# Stepwise mutation of a minibinder against an acetyl xylan esterase domain-containing protein

Target, an acetyl xylan esterase domain-containing protein: MWKVSQAMCYGNAIIFWVIDMKPSDIHSFWSETIDRLGDVPINAAVKLNENLSDREFATYDVVISSYENVRLRGWYSVPTDISEERRGPGILAVPGYQGNKSIPTQLVVAGYCVFTLFPRGQGESVSEWSLDTGTKLTYHIEDKHHYYYRGAYLDCIRGLDFLQSRDEVIPDRLGMWSRSQGGGFTLATAALDNRLNVAVAEEPFLCNFPVAVDLESSPYSELREYLSQNPEARPLVLDTLSYFDQLNLVSGIHCPTLVNIGMRDQTCPRETIEPVFKEIPSIKSLCIYPELNHSPCTDFSNHASDWIRRYI

Starting minibinder, 64 residues: MTEDENLAKELLEFAREKGSTSQNLTKLIEEFMRLKGKKIEDYEFMLWGTQKGEVKDITVRKHN

The two are predicted to dock like this:
Amino acid sequence: MWKVSQAMCYGNAIIFWVIDMKPSDIHSFWSETIDRLGDVPINAAVKLNENLSDREFATYDVVISSYENVRLRGWYSVPTDISEERRGPGILAVPGYQGNKSIPTQLVVAGYCVFTLFPRGQGESVSEWSLDTGTKLTYHIEDKHHYYYRGAYLDCIRGLDFLQSRDEVIPDRLGMWSRSQGGGFTLATAALDNRLNVAVAEEPFLCNFPVAVDLESSPYSELREYLSQNPEARPLVLDTLSYFDQLNLVSGIHCPTLVNIGMRDQTCPRETIEPVFKEIPSIKSLCIYPELNHSPCTDFSNHASDWIRRYI
Amino acid sequence: MTEDENLAKELLEFAREKGSTSQNLTKLIEEFMRLKGKKIEDYEFMLWGTQKGEVKDITVRKHN
């Protein structure tokens, strides 16, 4: 059920009215989706990767089964002083939209067991599953049941299943910190899975789609391009996106959540992020950087490290 | 000046007096809110900073 949020003038204005972008069945949609993941055994395979290990931590190649039996790959890094006798908290890390990510070794050496997970169709997981057409952001965008992010959000939840399964991980001390697409994944995971004790979403993507679909900067511009080629699909596209929009999900977050905005960020601008931040009901902070574009920020990383340490 | 604006001003002064950094600001916010008898979960904090670690301003708003 949608509520009117604004009216468009000129001609047949009814076609441009936005009644309410939050679907009335969003909770049952995700509840059913999560139930389906529960039917998939994780079947984890864990193998030491000597090339990604050193004296301070061991890194393992990981393969797990996820939503609809899609196999995922990732790297699991454990500080050398962590074991089942001296357990550590777990942190999930996921990539931005381009799909590649390095192991956040600063978190591993700080004492966290870090799972660097590649969701379906991204980075190391491309060899297991990949798109047959189009881009991730537009993949089956006219069908919420097959939209790319339905599986990808569940991949992040499965990442928490993996961390919680490890004997060396403290099972009720799980966190997530990622940037851009990874920031969107972080907010969605925190909203859909109450096992997450702390969240850090750095310049998050997948936010406020009613505004974002008309942005000119990549990757949101893929939506604008899709709609320019399929103008009649706009209501259906916005309906699909409404199930995956952090604006509609973050009301389910219970954990302390840290977010940042770069005021020069053209990729994930303030008008997409700030409305999402306002809807987070838990302990939260927003760091705003007047000169920052869509880039990592050392000051925010320091704040985020302290945030994680404090709340994990 | 609203109650939230007054709280924000006092918080910024407290943080500056304590020598806030990006590595202790969360702790200082929690300490300040405890001293004021306020539940931190009832509020949102917007921290206006520089990439070099200076806290320029703090905005505080009570949840509805």

The site lay near the target's C-terminus and comprised a strand, K284 to Y289, and the neighbouring helices. Binder strand 1 paired with the target strand through backbone hydrogen bonds, while binder helix 2 and the loop before it rested against the target helix bearing N302, H303 and R310.

All structures, and every gain, loss or retention of binding, were computed rather than measured. Each mutation was made on the baseline, the best-ranked design at that point.

## Step 1. Q23Y

The mutation Q23Y ranked worse than the starting design. Q23, in the loop before binder helix 2, had rested against target N302. The tyrosine variant could not be placed reliably, so a poor fit of the ring was only a possible cause.

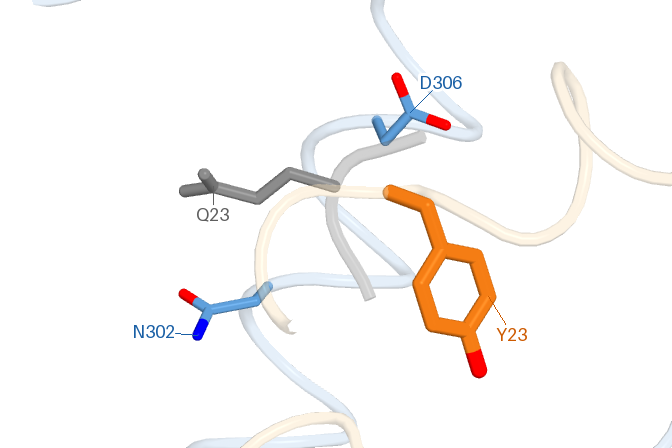
Q23Y laid onto the baseline pose near target N302 and D306, with the old side chain gray, the new one orange and target residues blue. Here and below, any dashes link polar atoms that lie close in one sampled model; the text goes by what most predictions agree on, which may be fewer bonds.

## Step 2. F45L

F45L was predicted to weaken binding. This strand 1 position kept its backbone hydrogen bond to target L286, but binder E44 lost its salt bridge to target K278. The larger phenylalanine may have helped to position that part of the strand.

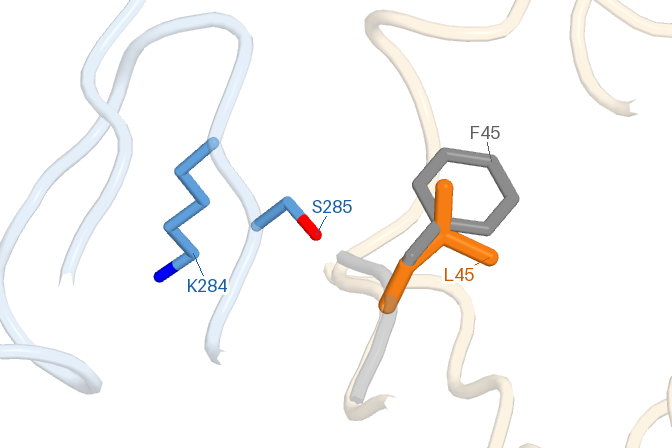
F45L beside target K284 and S285.

## Step 3. N24Y

With N24Y, predicted affinity decreased sharply. The loop asparagine had only grazed target D306, and the variant had no dependable pose. So slight an original contact did not explain so large a loss.

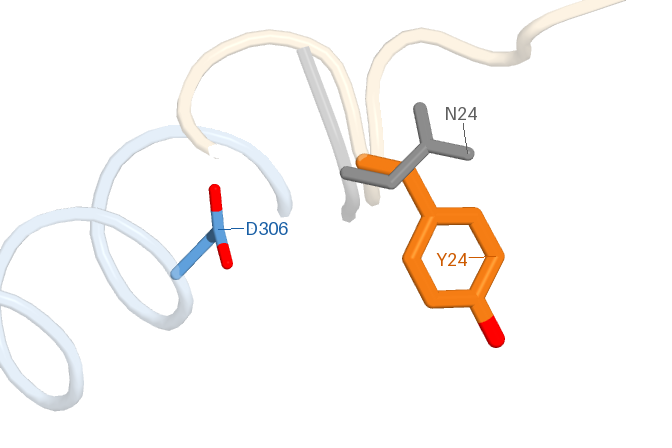
N24Y beside target D306.

## Step 4. S22Y

S22Y ranked far worse. The loop serine had nestled against target N302 and H303, whereas the variant's placement was uncertain. A space suited to serine probably could not accommodate an aromatic ring.

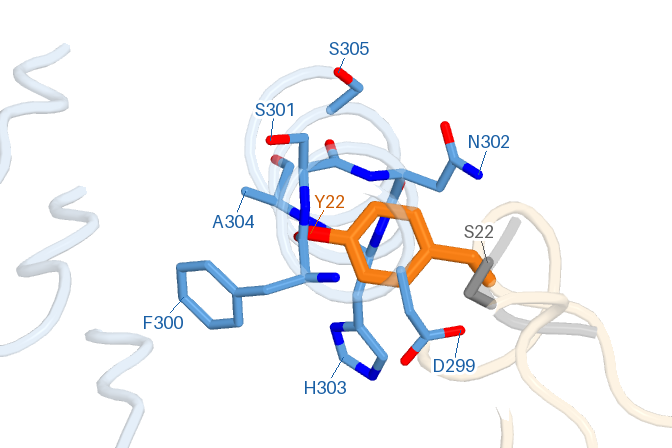
S22Y laid onto the baseline pose, with target D299 through S305.

## Step 5. T26F

By the model, T26F made the design less likely to bind. T26, on binder helix 2, had fitted against target W307, R310 and Y311. Aromatic neighbours can favor phenylalanine, but no reliable pose emerged, suggesting too little room between the helices.

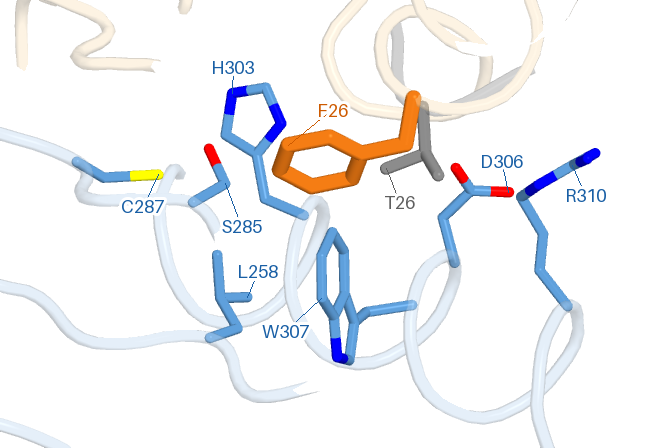
T26F among target residues including H303, D306, W307 and R310.

## Step 6. Q51R

Q51R was predicted to weaken binding greatly, leaving the starting design as the baseline. Q51, in the loop after binder strand 1, had lain against target L292 and C297. Those nonpolar side chains offer little to a charged group, although without a trustworthy pose the cause of the loss remained unclear.

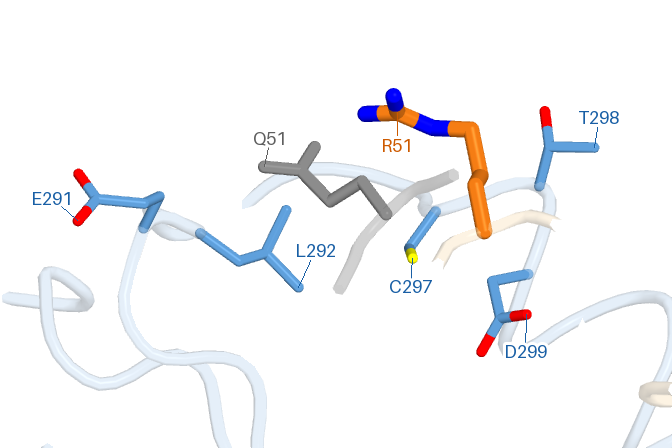
Q51R laid onto the baseline pose near target E291, L292, C297 and D299.

## Step 7. K27R

K27R ranked better and was carried forward as the new baseline. Both lysine and arginine at this helix 2 position leaned on target R310. The flat ends of two arginines can stack despite their like charges, which might have helped, but the unchanged contact did not itself explain the gain.

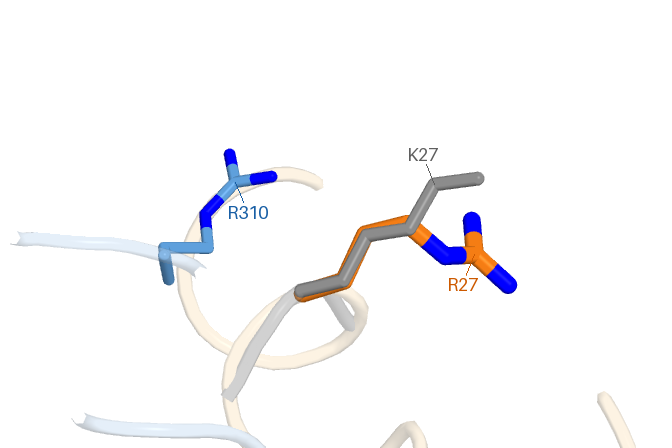
K27R beside target R310.

## Step 8. S22Q

S22Q ranked far below the K27R baseline. In that baseline, the serine hydrogen-bonded to target D299 and N302 and made a backbone hydrogen bond to H303. The glutamine variant could not be positioned with confidence. Together with S22Y, this suggested that the position needed a small side chain and that polarity alone was insufficient.

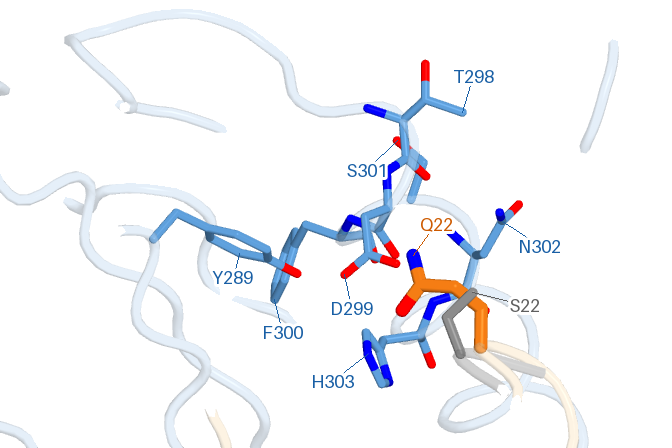
S22Q laid onto the baseline pose near target Y289, D299, N302 and H303.

## Step 9. G53H

Predicted affinity decreased with G53H. The loop glycine had scarcely reached target D299, while histidine contacted T298 and D299 and hydrogen-bonded to the latter. These added contacts did not account for the loss; perhaps the loop relied on the backbone freedom of glycine.

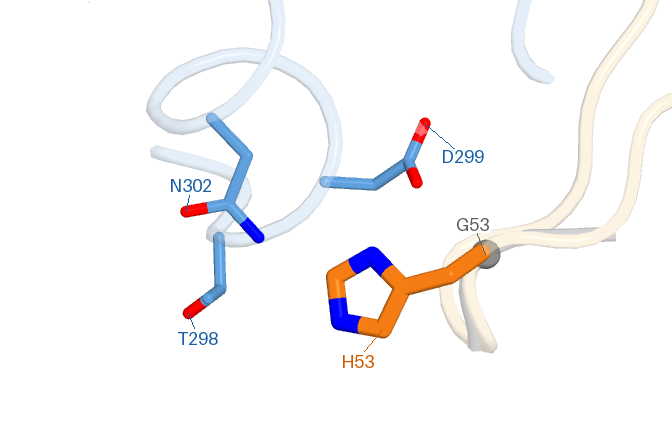
G53H with target T298, D299 and N302.

## Step 10. R61E

The charge reversal R61E ranked worse. On binder strand 2, it replaced a like-charge approach to target K278 with a salt bridge. That would ordinarily be favorable, so the contacts left the result unexplained.

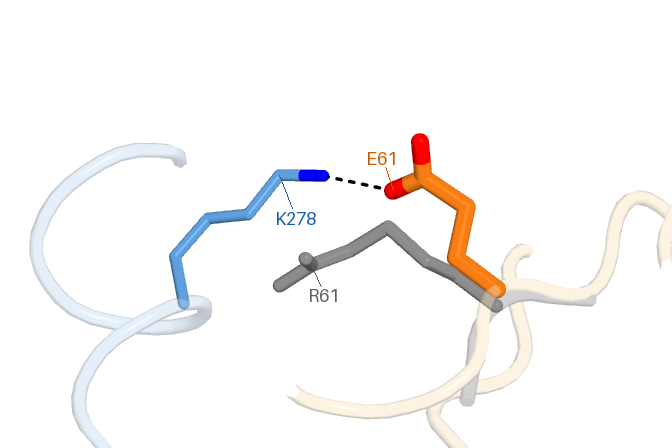
R61E beside target K278.

## Step 11. M46Y

M46Y was predicted to strengthen binding and joined K27R in the baseline. The strand 1 methionine had covered target L286 and I288. Tyrosine kept both contacts and also reached target F277, so its broad ring probably covered this hydrophobic patch more fully.

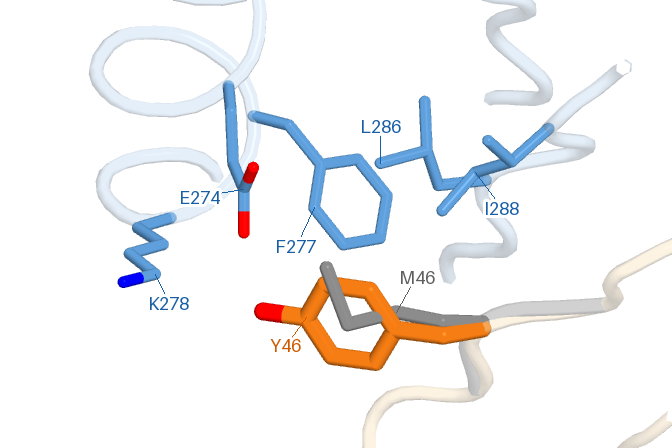
M46Y with target E274, F277, K278, L286 and I288.

## Step 12. T50K

T50K ranked worse than the K27R+M46Y baseline. At this position just past binder strand 1, threonine and lysine alike only brushed target Y289 and D299. Binder Q51 gained a backbone hydrogen bond with target D299, so the contacts offered no clear reason for the decline.

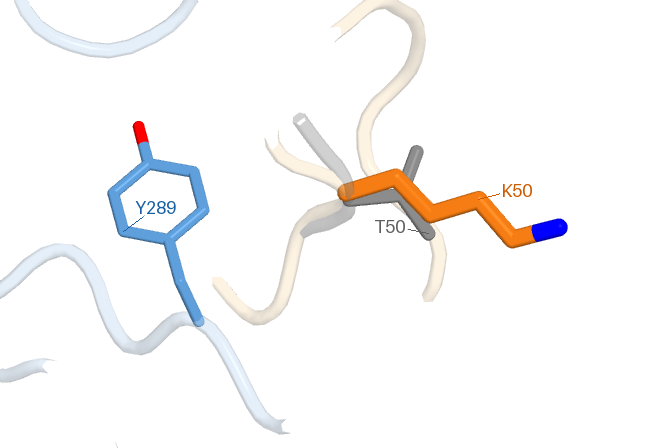
T50K beside target Y289.

## Step 13. G49K

With G49K, predicted affinity increased greatly, and the baseline became K27R+M46Y+G49K. The strand 1 glycine had supplied only a backbone hydrogen bond to target I288. Lysine retained it, lay along target C287 and Y289, formed a salt bridge with D299 and hydrogen-bonded to H303. Elsewhere, binder Y46 gained contact with target E274, while binder S22 lost its hydrogen bonds to target N302 and H303.

Lysine seemed to suit this site in two ways, with a hydrocarbon stem for packing and a charged tip for polar partners. One position along, in step 12, the same residue had hardly engaged the target.

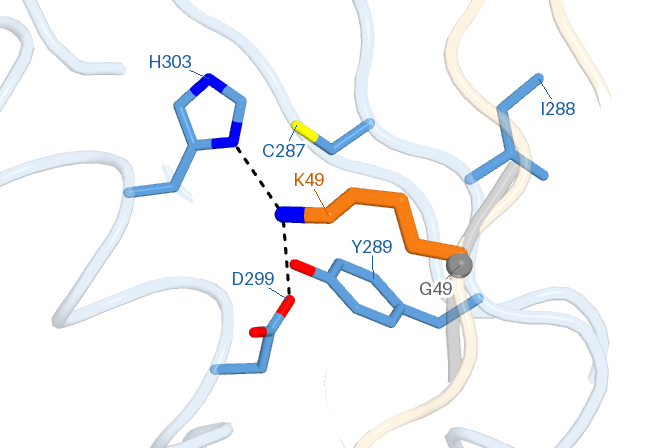
G49K with target C287, I288, Y289, D299 and H303.

## Step 14. Q51R

Repeated on the new baseline, Q51R left predicted affinity about the same and was not retained. Arginine gave up glutamine's packing against target L292 and C297 and only skimmed Y289, C297 and D299. The contrast with step 6 suggested that the mutations accumulated since then had made the interface more tolerant at this position.

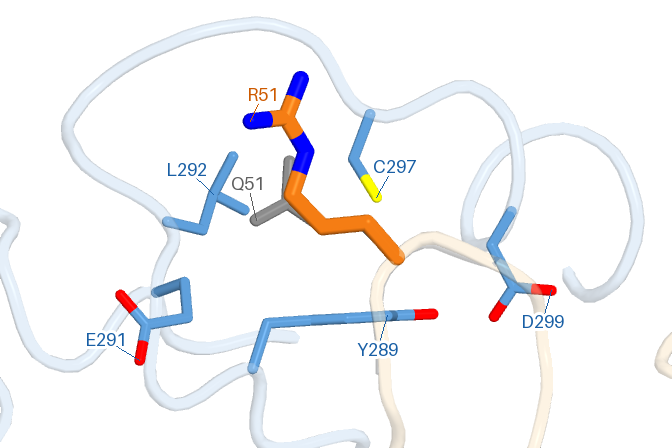
Q51R with target Y289, E291, L292, C297 and D299.

## Step 15. Q23E

Q23E ranked about level with the baseline, which therefore kept Q23. Glutamate preserved the contact with target N302 and added a hydrogen bond to it. Given the loss with tyrosine in step 1, size and shape appeared to matter more here than charge.

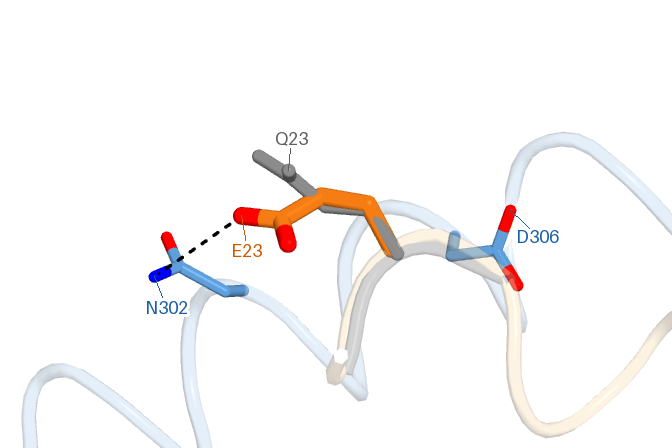
Q23E beside target N302 and D306.

## Step 16. E44S

E44S made the design far less likely to bind, by the model. The strand 1 glutamate had rested on target F277 and K284 and formed a salt bridge with K284. In the variant, the binder shifted and serine met target Y289 instead. Glutamate's reach and charge had probably anchored this end of the strand.

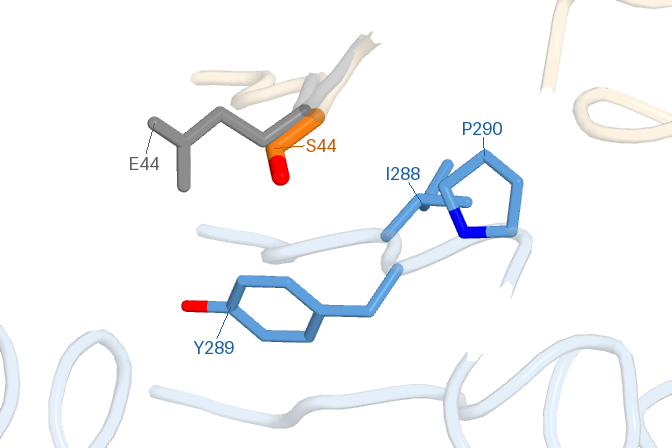
E44S with the old binder laid onto the new pose, near target I288, Y289 and P290.

## The final design and what the target favors

The best design was K27R+M46Y+G49K, which ranked far better than the start and had a confidently predicted interface.

Final sequence: MTEDENLAKELLEFAREKGSTSQNLTRLIEEFMRLKGKKIEDYEFYLWKTQKGEVKDITVRKHN

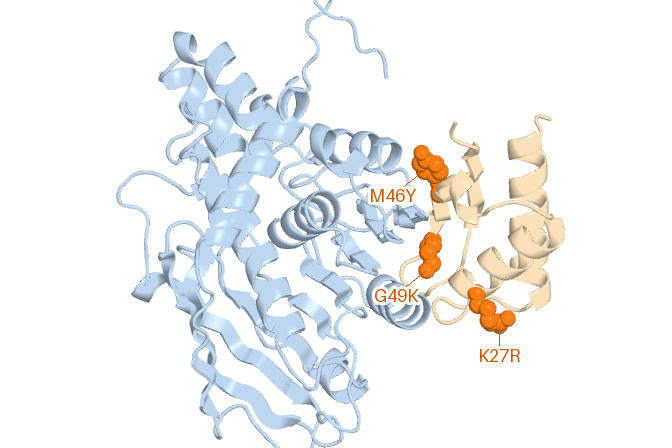
The final complex, with the target pale blue, the binder pale orange and the side chains changed by K27R+M46Y+G49K as orange spheres.

The predictions favored a binder strand whose backbone, at positions 45, 47 and 49, paired with target L286 and I288. Along it, they preferred glutamate at 44 for target K284, phenylalanine over leucine at 45, and tyrosine at 46 for the patch of target F277, L286 and I288. The largest predicted gain came from lysine at 49, which reached target D299 and H303.

Against the target helix, the preferred binder residues were small and polar at 22 and 26, glutamine or glutamate at 23, and arginine at 27. Binder L25 and E30 also engaged that helix but were never varied.

The predictions argued against larger side chains at binder position 22, the aromatic replacements tried at 23, 24 and 26, and shortening E44 to serine. Lysine at 50 ranked worse, and arginine at 51 was neutral at best. Histidine at 53 and glutamate at 61 also ranked worse despite a new hydrogen bond or salt bridge, so an added contact did not by itself ensure stronger predicted binding.